Engineer: The target is the polyisoprenoid-binding protein from Solirubrobacterales, and the binder is an antibody Fv with a heavy chain (HC) and a light chain (LC).
Target sequence: MSTATTPITGTWTIDAVHSSVGFSVKHIVSRFRAGFEQVEGSFDADAGVLVGRAPVESIDVTQPDFRGHLLSPDFFDVANHPTIDFVSRELTLSPDGTATATGELTLLGVTKPVVATGEYTETTEGPAGTIFGLELEAKVDRHDFGLSWNMEAPGGRKVVGDEVTITVSLELLQQA
Starting binder sequence: VH: EVQLVESGGGLVQPGGSLRLSCAASGFTLSNYYMSWVRQAPGKGLEWVSVITNGGSTWYADSVKGRFTISRHNSKNTLYLQMNSLRAEDTAVYYCARGLFGFAVWGQGTTVTVSS VL: DIVMTQSPSFLSASVGDRVTITCRASQGISFDFLAWYQQKPGKAPKLLIYAASILESGVPSRFSGSGSGTEFTLTISSLQPEDFATYYCQQSFGGVRFTFGQGTKLEIK

Modelled complex:
């Protein structure tokens, strides 16, 4: 049997149940990791336009004091900036299974260009229709967005690194 | 040199009020997490309140509603306003700087709540 | 609230002994948020260790810390006369609520 290599075309919806957006940042001697749930959006494969939105309040930290701190003006400031948004300018799904995206990330009301790279899957049939997977990674400097939380390490040592790794794992469902 | 100096302690009757001050030198106070920690005579350390570098305030349950932490940035001074004082609030009160460990402490100021 | 329970509450030991103090959290915490303090009579506490195992500047190397999750230890490898003090563990998980253990009083025999 020959391998089916049908190009991905048309319009796709992010399946929030099977999709995630995570981030990690260096923290003292380990990495702090958290994610956002309820990721919404769509992908126009013909135009190369991915639109994604994550509600800040969907952060998957459950300990109440830590969650309250992260949602406060000290960090994500959910009252003034309730969503994190991404719009691609260009998204390419290469025949070798690699993916690249360039676009703009909006965090804390600040919009900056970002580059993400990763992989995608061939289409397959799922319970709700035709699906494919898209996994992307981007690295950003949190200070570019004004997320400049001051780290009070004993002896003046930097506690949280500047670079944040964003990991996106999407399951995309074909629109009718 | 980084230094914290508390003042404003004293004797007060139950139900009274008192304001503690913590003068900071050698650093900009509003760039740091600042806490009040108290120690009753012969007892252990008890965290009381924090003001974050972003200005958010948080309190131990035992003082919530009665105590207010604040700062005056141009004076580089931390405050603790204590209202509705009770006998169990009798303690040495320290101000401390830090988040992942309190590396800078003042000498403490004594509050005695007694009839 | 996360309760920190130290054991033992009181310890008597001789100069040169190896001493271990245990701190147990009522729920799991990241080791990044665990600190140890020494307090001598009439003095403010002094930070010894932060992030469970990192020695504060100027603290003698005979002090060490370890642990994760709910159980943490402070070890003094060879007890010195100046180590007579009360020791406290502290959690700062979440960055805005802090709790101390009840303390361990260490006396030199």
């Amino acid at each position: 049997m020959s391998t089916a290599t049908t190009p991905i075309t048309g319009t796709w919806t992010i399946d929030a149940v099977h999709s995630s957006v995570g981030f990690s940042v260096k923290h003292i001697v380990s990495r702090f990791r958290a994610g956002f749930e309820q990721v919404e959006g769509s992908f126009d494969a013909d135009a190369g336009v991915l639109v994604g939105r994550a509600p800040v309040e969907s952060i998957d930290v459950t300990q109440p004091d830590f969650r309250g701190h992260l949602l406060s003006p000290d960090f994500f400031d959910v009252a003034n900036h309730p969503t994190i948004d991404f719009v691609s300018r260009e998204l390419t799904l290469s025949p070798d299974g690699t993916a690249t995206a360039t676009g703009e990330l909006t965090l804390l009301g600040v919009t900056k260009p970002v580059v993400a790279t990763g992989e995608y899957t061939e289409t397959t049939e799922g319970p709700a229709g035709t699906i494919f997977g898209l996994e992307l990674e981007a690295k950003v400097d949190r200070h570019d967005f004004g997320l400049s939380w001051n780290m009070e390490a004993p002896g003046g040592r930097k506690v949280v690194g500047d670079e944040v790794t964003i990991t996106v794992s999407l399951e995309l469902l074909q629109q009718a | 040199e980084v230094q914290l100096v508390e003042s404003g302690g004293g004797l007060v009757q139950p139900g009274g009020s008192l304001r503690l001050s913590c003068a900071a030198s050698g650093f900009t106070l509003s760039n740091y997490y600042m806490s009040w920690v108290r120690q009753a005579p012969g007892k252990g350390l008890e965290w009381v309140s924090v003001i974050t570098n972003g200005g958010s305030t948080w309190y131990a349950d035992s003082v919530k509603g009665r105590f207010t932490i604040s700062r005056h940035n141009s004076k580089n001074t931390l405050y603790l306003q204590m209202n509705s004082l009770r006998a169990e609030d009798t303690a040495v009160y320290y101000c401390a700087r830090g988040l992942f460990g309190f590396a800078v402490w003042g000498q403490g100021t004594t509050v005695t709540v007694s009839s | 609230d996360i309760v920190m329970t130290q054991s033992p509450s009181f310890l008597s030991a001789s100069v040169g002994d190896r001493v271990t103090i245990t701190c147990r959290a009522s729920q799991g915490i990241s080791f990044d948020f665990l600190a140890w303090y020494q307090q001598k009579p009439g003095k403010a506490p002094k930070l010894l260790i932060y992030a469970a195992s990192i020695l504060e500047s100027g603290v003698p190397s005979r002090f060490s810390g370890s642990g994760s999750g709910t159980e943490f230890t402070l070890t003094i490898s060879s007890l010195q006369p100046e180590d007579f003090a009360t020791y406290y563990c502290q959690q700062s998980f979440g960055g805005v609520r802090f709790t101390f253990g009840q303390g361990t009083k260490l006396e030199i025999k």
Both the structures and the binding effects discussed here come from a structure prediction model; none of them is a laboratory measurement.

Engineer: Start with F33Y on the LC, in CDR-L1. It adds a hydroxyl to an aromatic ring. Does F33Y render the binder less effective at binding the target?

Analyst: No; it is predicted to be equally effective, so the parent sequence stays as it is. Counting straight along the chain, LC Phe33 rests against the target's His27. Tyr33 keeps that contact and adds a hydrogen bond to the same histidine. The polar group finds a partner, yet the predicted binding doesn't move. Perhaps the aromatic contact already supplies most of what this position offers.

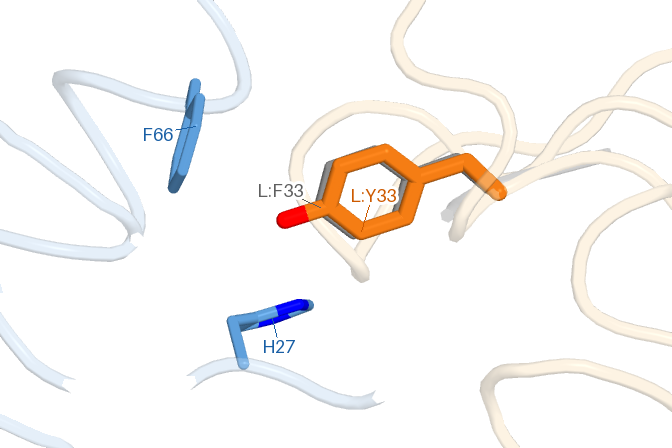
LC F33Y beside target residues His27 and Phe66, with the old side chain in gray, the new one in orange and the target's residues in blue. Throughout, dashed lines are the polar contacts of just the one model drawn; only those that persist from model to model count as bonds in the text.

Engineer: Next is G54A on the HC, in CDR-H2. The change is a single methyl group. Is this binder a worse binder after G54A than the parent sequence is?

Analyst: No, it is predicted to bind better, and G54A becomes part of the parent sequence. Gly54 only grazes the target's Asp74. Ala54 lies against that aspartate, and its backbone forms a hydrogen bond to it. Elsewhere, HC Trp58 now reaches target Asp65, and LC Tyr50 reaches target Ala153. The likely reason is that the methyl group gives a bare stretch of the loop some surface to press on the target, though the gains elsewhere may contribute.

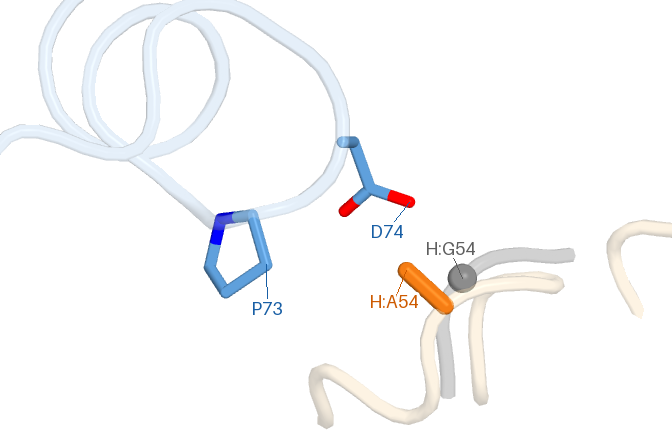
HC G54A beside target residues Pro73 and Asp74.

Engineer: Now Y32H on the HC, in CDR-H1. A large aromatic phenol gives way to a smaller, more polar imidazole. I'd welcome your opinion on whether Y32H pushes the affinity of the binder up or down.

Analyst: Neither direction, according to the prediction, and the parent sequence is unchanged. Tyr32 touches the target's Met151, while His32 has no steady contact with the target at all. Losing that contact without a predicted cost suggests that Tyr32 contributes little to binding.

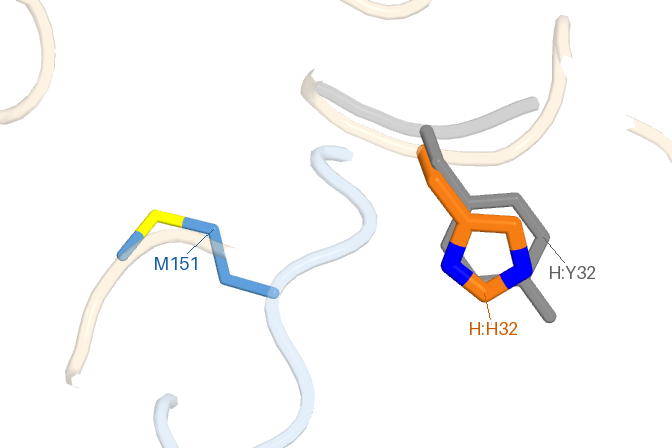
HC Y32H beside target residue Met151.

Engineer: W58F on the HC, in CDR-H2, swaps the largest aromatic side chain for a smaller one. Give me a call on W58F: keep, cut, or indifferent?

Analyst: Cut; binding is predicted to worsen, and Trp58 stays in the parent sequence. Trp58 covers the target's Asp65, Gly68 and His69. Phe58 still meets Asp65 and His69 but no longer reaches Gly68. There are shifts further away too. HC Phe100 loses its contact with target His27, and LC Asp32 trades its hydrogen bond to His27 for one to the backbone of target Val29. LC Ser30 also gains a hydrogen bond to the target's own Ser30. The simplest inference is that phenylalanine, though still aromatic, is too small to cover this patch as tryptophan does.

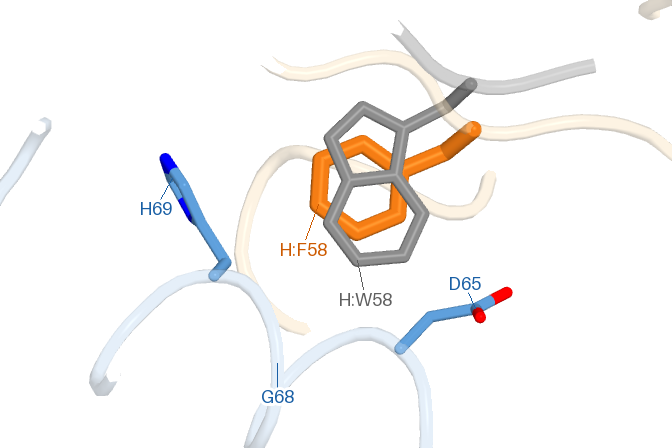
HC W58F beside target residues Asp65, Gly68 and His69.

Engineer: S56Y on the HC is also in CDR-H2. A small hydroxyl side chain becomes a large aromatic one. Predict the outcome of S56Y on complex formation with the target.

Analyst: Complex formation is predicted to be disfavoured, so the mutant is dropped and Ser56 remains. Ser56 makes a hydrogen bond to the target's Asp74. Tyr56 gives that up and leans on target Pro73 instead. Its neighbour Ala54 also loses its contact with Asp74, which is the contact that arrived with G54A. The probable cause is bulk: a tyrosine here seems to disturb the close fit of the loop around Asp74.

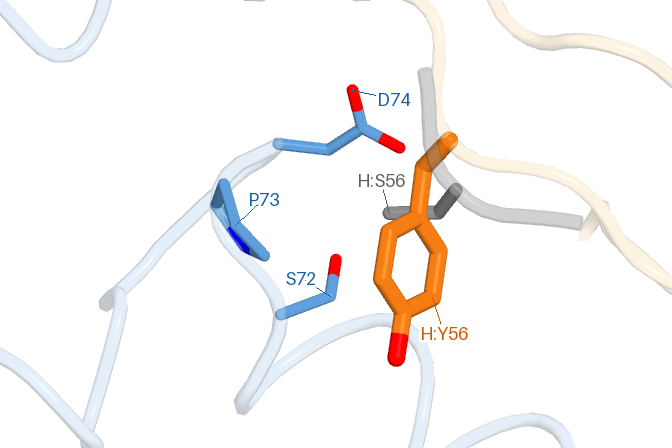
HC S56Y beside target residues Ser72, Pro73 and Asp74.

Engineer: F100I on the HC, in CDR-H3, replaces an aromatic ring with a branched aliphatic chain. Quick sanity check on F100I: gain, loss, or wash?

Analyst: A wash, as predicted, and the parent sequence keeps Phe100. That phenylalanine touches the target's His27, Ile28, Trp149 and Val159. Ile100 keeps Ile28 and Val159, loses His27 and Trp149, and picks up Ala153. LC Phe93 also loses its contact with target Phe66. Both side chains are hydrophobic, which may be why either one serves among these largely nonpolar neighbours.

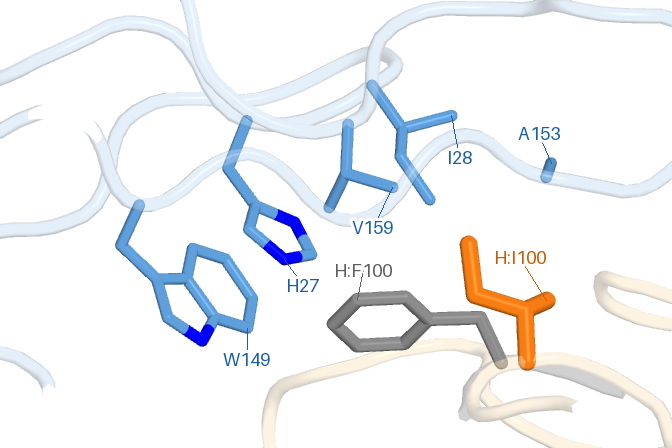
HC F100I beside target residues His27, Ile28, Trp149, Ala153 and Val159.

Engineer: Back to CDR-H2 for N53S on the HC, which exchanges one polar side chain for a smaller one. Does N53S render the binder less effective at binding the target?

Analyst: No; the mutant is predicted to be equally effective, and Asn53 stays in the parent sequence. Asn53 just brushes the target's Asp74. Ser53 does the same and comes marginally within reach of target Met151. A small polar side chain with such light contact has little to add or remove, which fits the flat prediction.

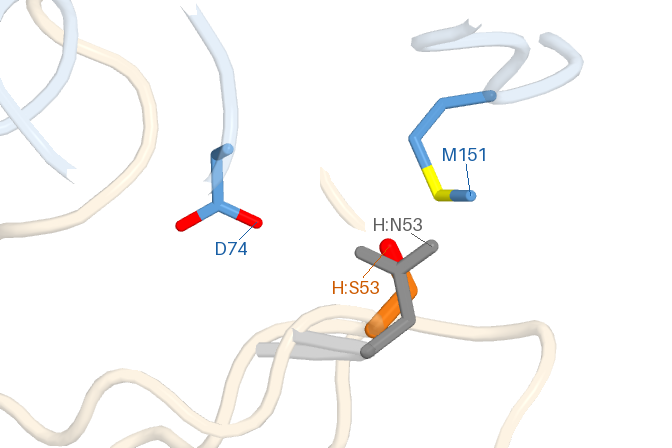
HC N53S beside target residues Asp74 and Met151.

Engineer: L99F on the HC, in CDR-H3, puts an aromatic ring where there is an aliphatic chain. Is this binder a worse binder after L99F than the parent sequence is?

Analyst: No, it is predicted to bind about the same, so Leu99 is retained. Leu99 lies against the target's Trp149 and Met151, whereas Phe99 holds only Met151. Next door, HC Phe100 loses both His27 and Trp149 on the target. LC Asp32 again swaps its hydrogen bond to His27 for one to the backbone of Val29. The contacts alone would suggest some cost, and they don't explain why none is predicted. They do show that similar changes around His27, also seen with W58F, need not weaken the predicted binding.

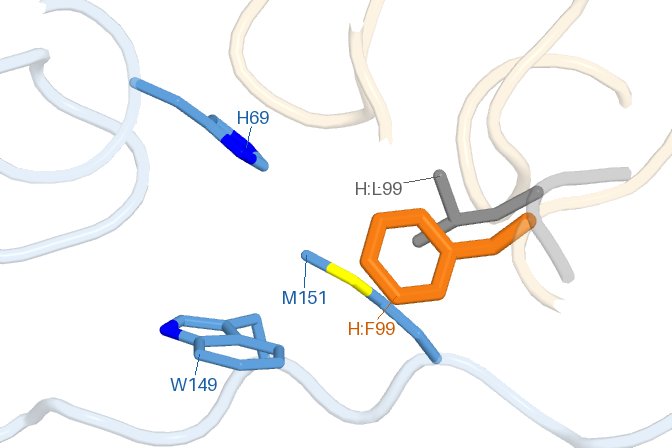
HC L99F beside target residues His69, Trp149 and Met151.

Engineer: Position 32 of the HC again, this time with Y32F. The ring stays and only the hydroxyl goes. I'd welcome your opinion on whether Y32F pushes the affinity of the binder up or down.

Analyst: Neither direction, the model predicts, and Tyr32 stays. As with histidine, the contact with the target's Met151 disappears and no steady one replaces it. Neither the hydroxyl nor the contact with Met151 appears to matter much for predicted binding.

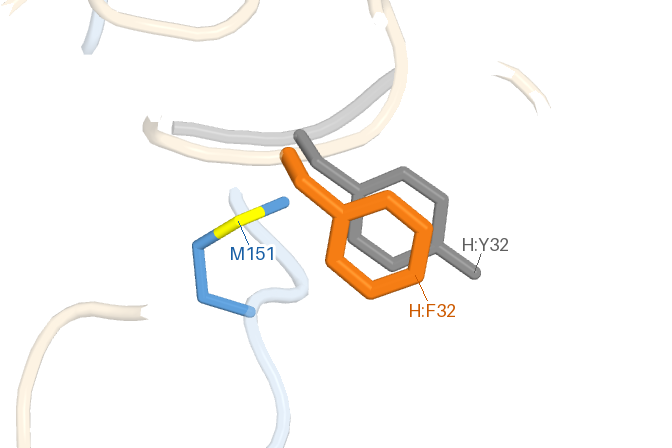
HC Y32F beside target residue Met151.

Engineer: F33V on the LC returns to CDR-L1 and takes the aromatic ring away altogether. Give me a call on F33V: keep, cut, or indifferent?

Analyst: Indifferent; binding is predicted to be flat, and Phe33 stays in the parent sequence. Phe33 rests against the target's His27, while Val33 makes no steady contact. On the HC, Phe100 loses target Trp149 and Ala103 loses target Pro154. Since tyrosine, with an extra hydrogen bond, is also predicted to be neutral here, this position seems to carry little of the binding.

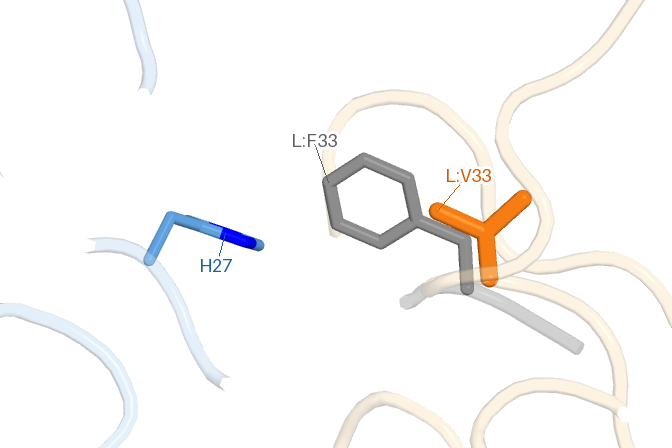
LC F33V beside target residue His27.

Engineer: Position 53 of the HC comes up again with N53I, in CDR-H2. A polar amide becomes a branched hydrophobic chain. Predict the outcome of N53I on complex formation with the target.

Analyst: Complex formation is predicted to be favoured, and N53I joins G54A in the parent sequence. The contacts account for this only in part. Asn53 skims the target's Asp74, and Ile53 skims both Asp74 and Met151. HC Ser56 even loses its hydrogen bond to Asp74. Ser53 has the same light touches as Ile53 without any predicted gain, so reach alone isn't the answer. A tentative inference is that isoleucine's larger, greasier side chain suits the neighbourhood of Met151 better than a polar one.

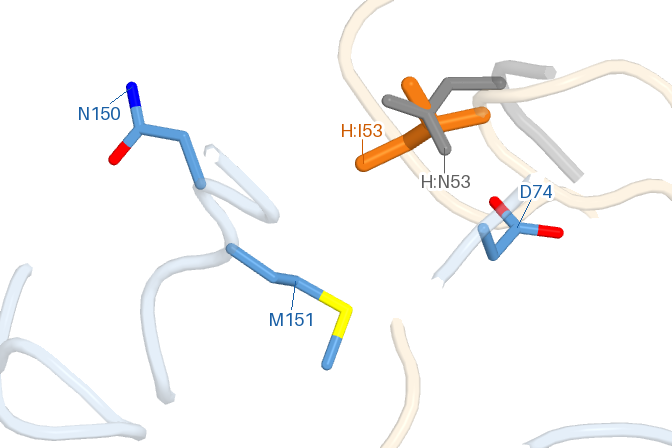
HC N53I beside target residues Asp74, Asn150 and Met151.

Engineer: With that new parent sequence, S56T on the HC adds one methyl group and keeps the hydroxyl. Quick sanity check on S56T: gain, loss, or wash?

Analyst: Predicted to be a wash, so Ser56 stays. In this parent sequence Ser56 only skirts the target's Ser72, Pro73 and Asp74. Thr56 sits against Pro73 and makes a hydrogen bond to Asp74. HC Ile53 also settles against target Met151, and LC Tyr50 gains target Arg157. Why these added contacts bring no predicted benefit isn't clear from the structure. Threonine is at least small enough to avoid the penalty predicted for tyrosine.

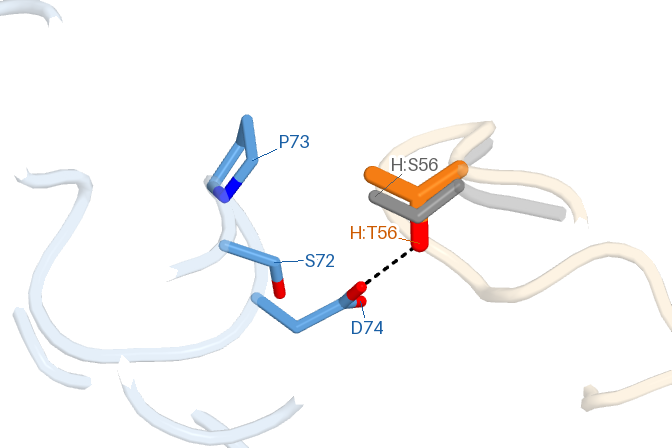
HC S56T beside target residues Ser72, Pro73 and Asp74.

Engineer: F93V on the LC, in CDR-L3, trims an aromatic ring to a small aliphatic chain. Does F93V render the binder less effective at binding the target?

Analyst: No; it is predicted to be equally effective, and Phe93 remains. Phe93 lies against the target's Gln63 and Phe66, while Val93 has only a faint touch on Phe66. LC Ile54 also loses its contact with target Arg157. The prediction suggests that the ring's extra contact is worth little here.

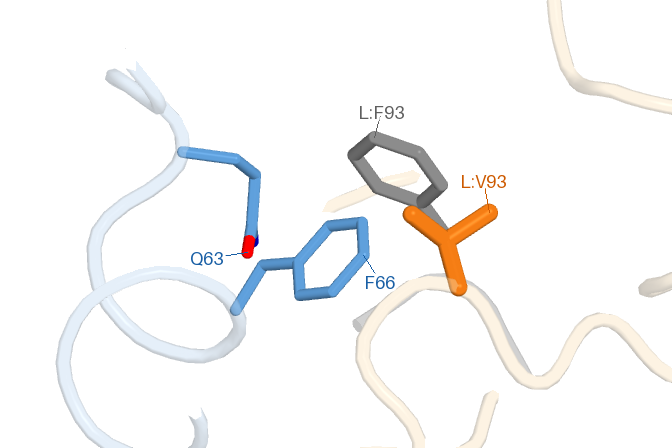
LC F93V beside target residues Gln63 and Phe66.

Engineer: R97K on the LC, also in CDR-L3, exchanges one positively charged side chain for another. Is this binder a worse binder after R97K than the parent sequence is?

Analyst: No, it is predicted to bind about the same, and Arg97 stays. Arg97 touches the target's Asp65 and forms a salt bridge with it. Lys97 keeps the contact but not the salt bridge. Lysine's positive charge still suits a nearby aspartate, which may be why no loss is predicted.

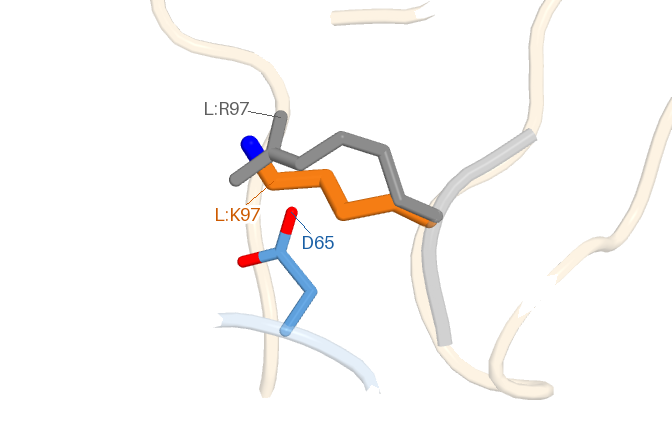
LC R97K beside target residue Asp65.

Engineer: So which sequence is the best overall?

Analyst: The one carrying two HC substitutions, G54A and N53I, each predicted to improve on its own parent sequence. Together they are predicted to bind better than the starting binder.
Final binder sequence: VH: EVQLVESGGGLVQPGGSLRLSCAASGFTLSNYYMSWVRQAPGKGLEWVSVITIAGSTWYADSVKGRFTISRHNSKNTLYLQMNSLRAEDTAVYYCARGLFGFAVWGQGTTVTVSS VL: DIVMTQSPSFLSASVGDRVTITCRASQGISFDFLAWYQQKPGKAPKLLIYAASILESGVPSRFSGSGSGTEFTLTISSLQPEDFATYYCQQSFGGVRFTFGQGTKLEIK

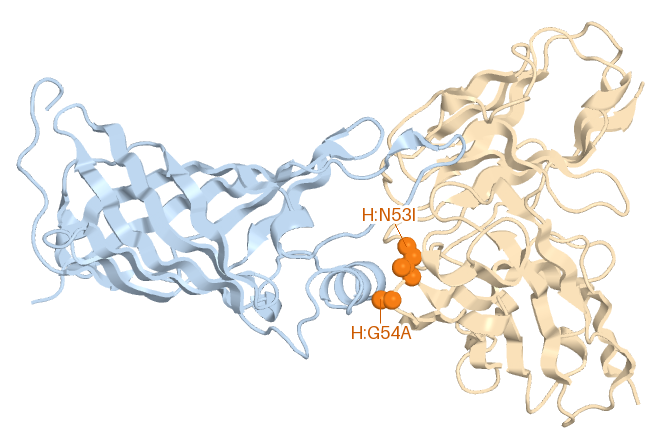
The whole final complex, with the target in pale blue, the binder in pale orange and the side chains that differ from the start shown as orange spheres.

Engineer: What does this target want from a binder?

Analyst: The predictions favour care with CDR-H2 above all. At HC 58 they favour tryptophan, broad enough to cover target Asp65, Gly68 and His69; phenylalanine falls short. At HC 54 they favour alanine over glycine, beside Asp74. At HC 53 they favour hydrophobic isoleucine over asparagine or serine, though the contacts explain that only partly. At HC 56 they favour a small hydroxyl side chain, serine or threonine, and warn against the bulk of tyrosine.

Other positions look forgiving. HC 99 accepts leucine or phenylalanine, and HC 100 accepts phenylalanine or isoleucine, so a hydrophobic side chain is the safe choice at both. HC 32, LC 33 and LC 93 tolerate every substitution tried, which makes them poor places to expect large gains. At LC 97, arginine and lysine are predicted to be equivalent beside Asp65. A negative charge there would be a natural thing to avoid, although that is general chemistry and not something tested here.

Some contacts remain untested. HC Tyr33 bonds to target His69 and Trp149, HC Thr52 to Asp74, and LC Asp32 to His27 and Ser30. They look important in the model, but no substitution shows what they are worth. The wider lesson is that counting contacts is a weak guide: several mutants lose contacts at no predicted cost, and S56T gains them for no predicted benefit.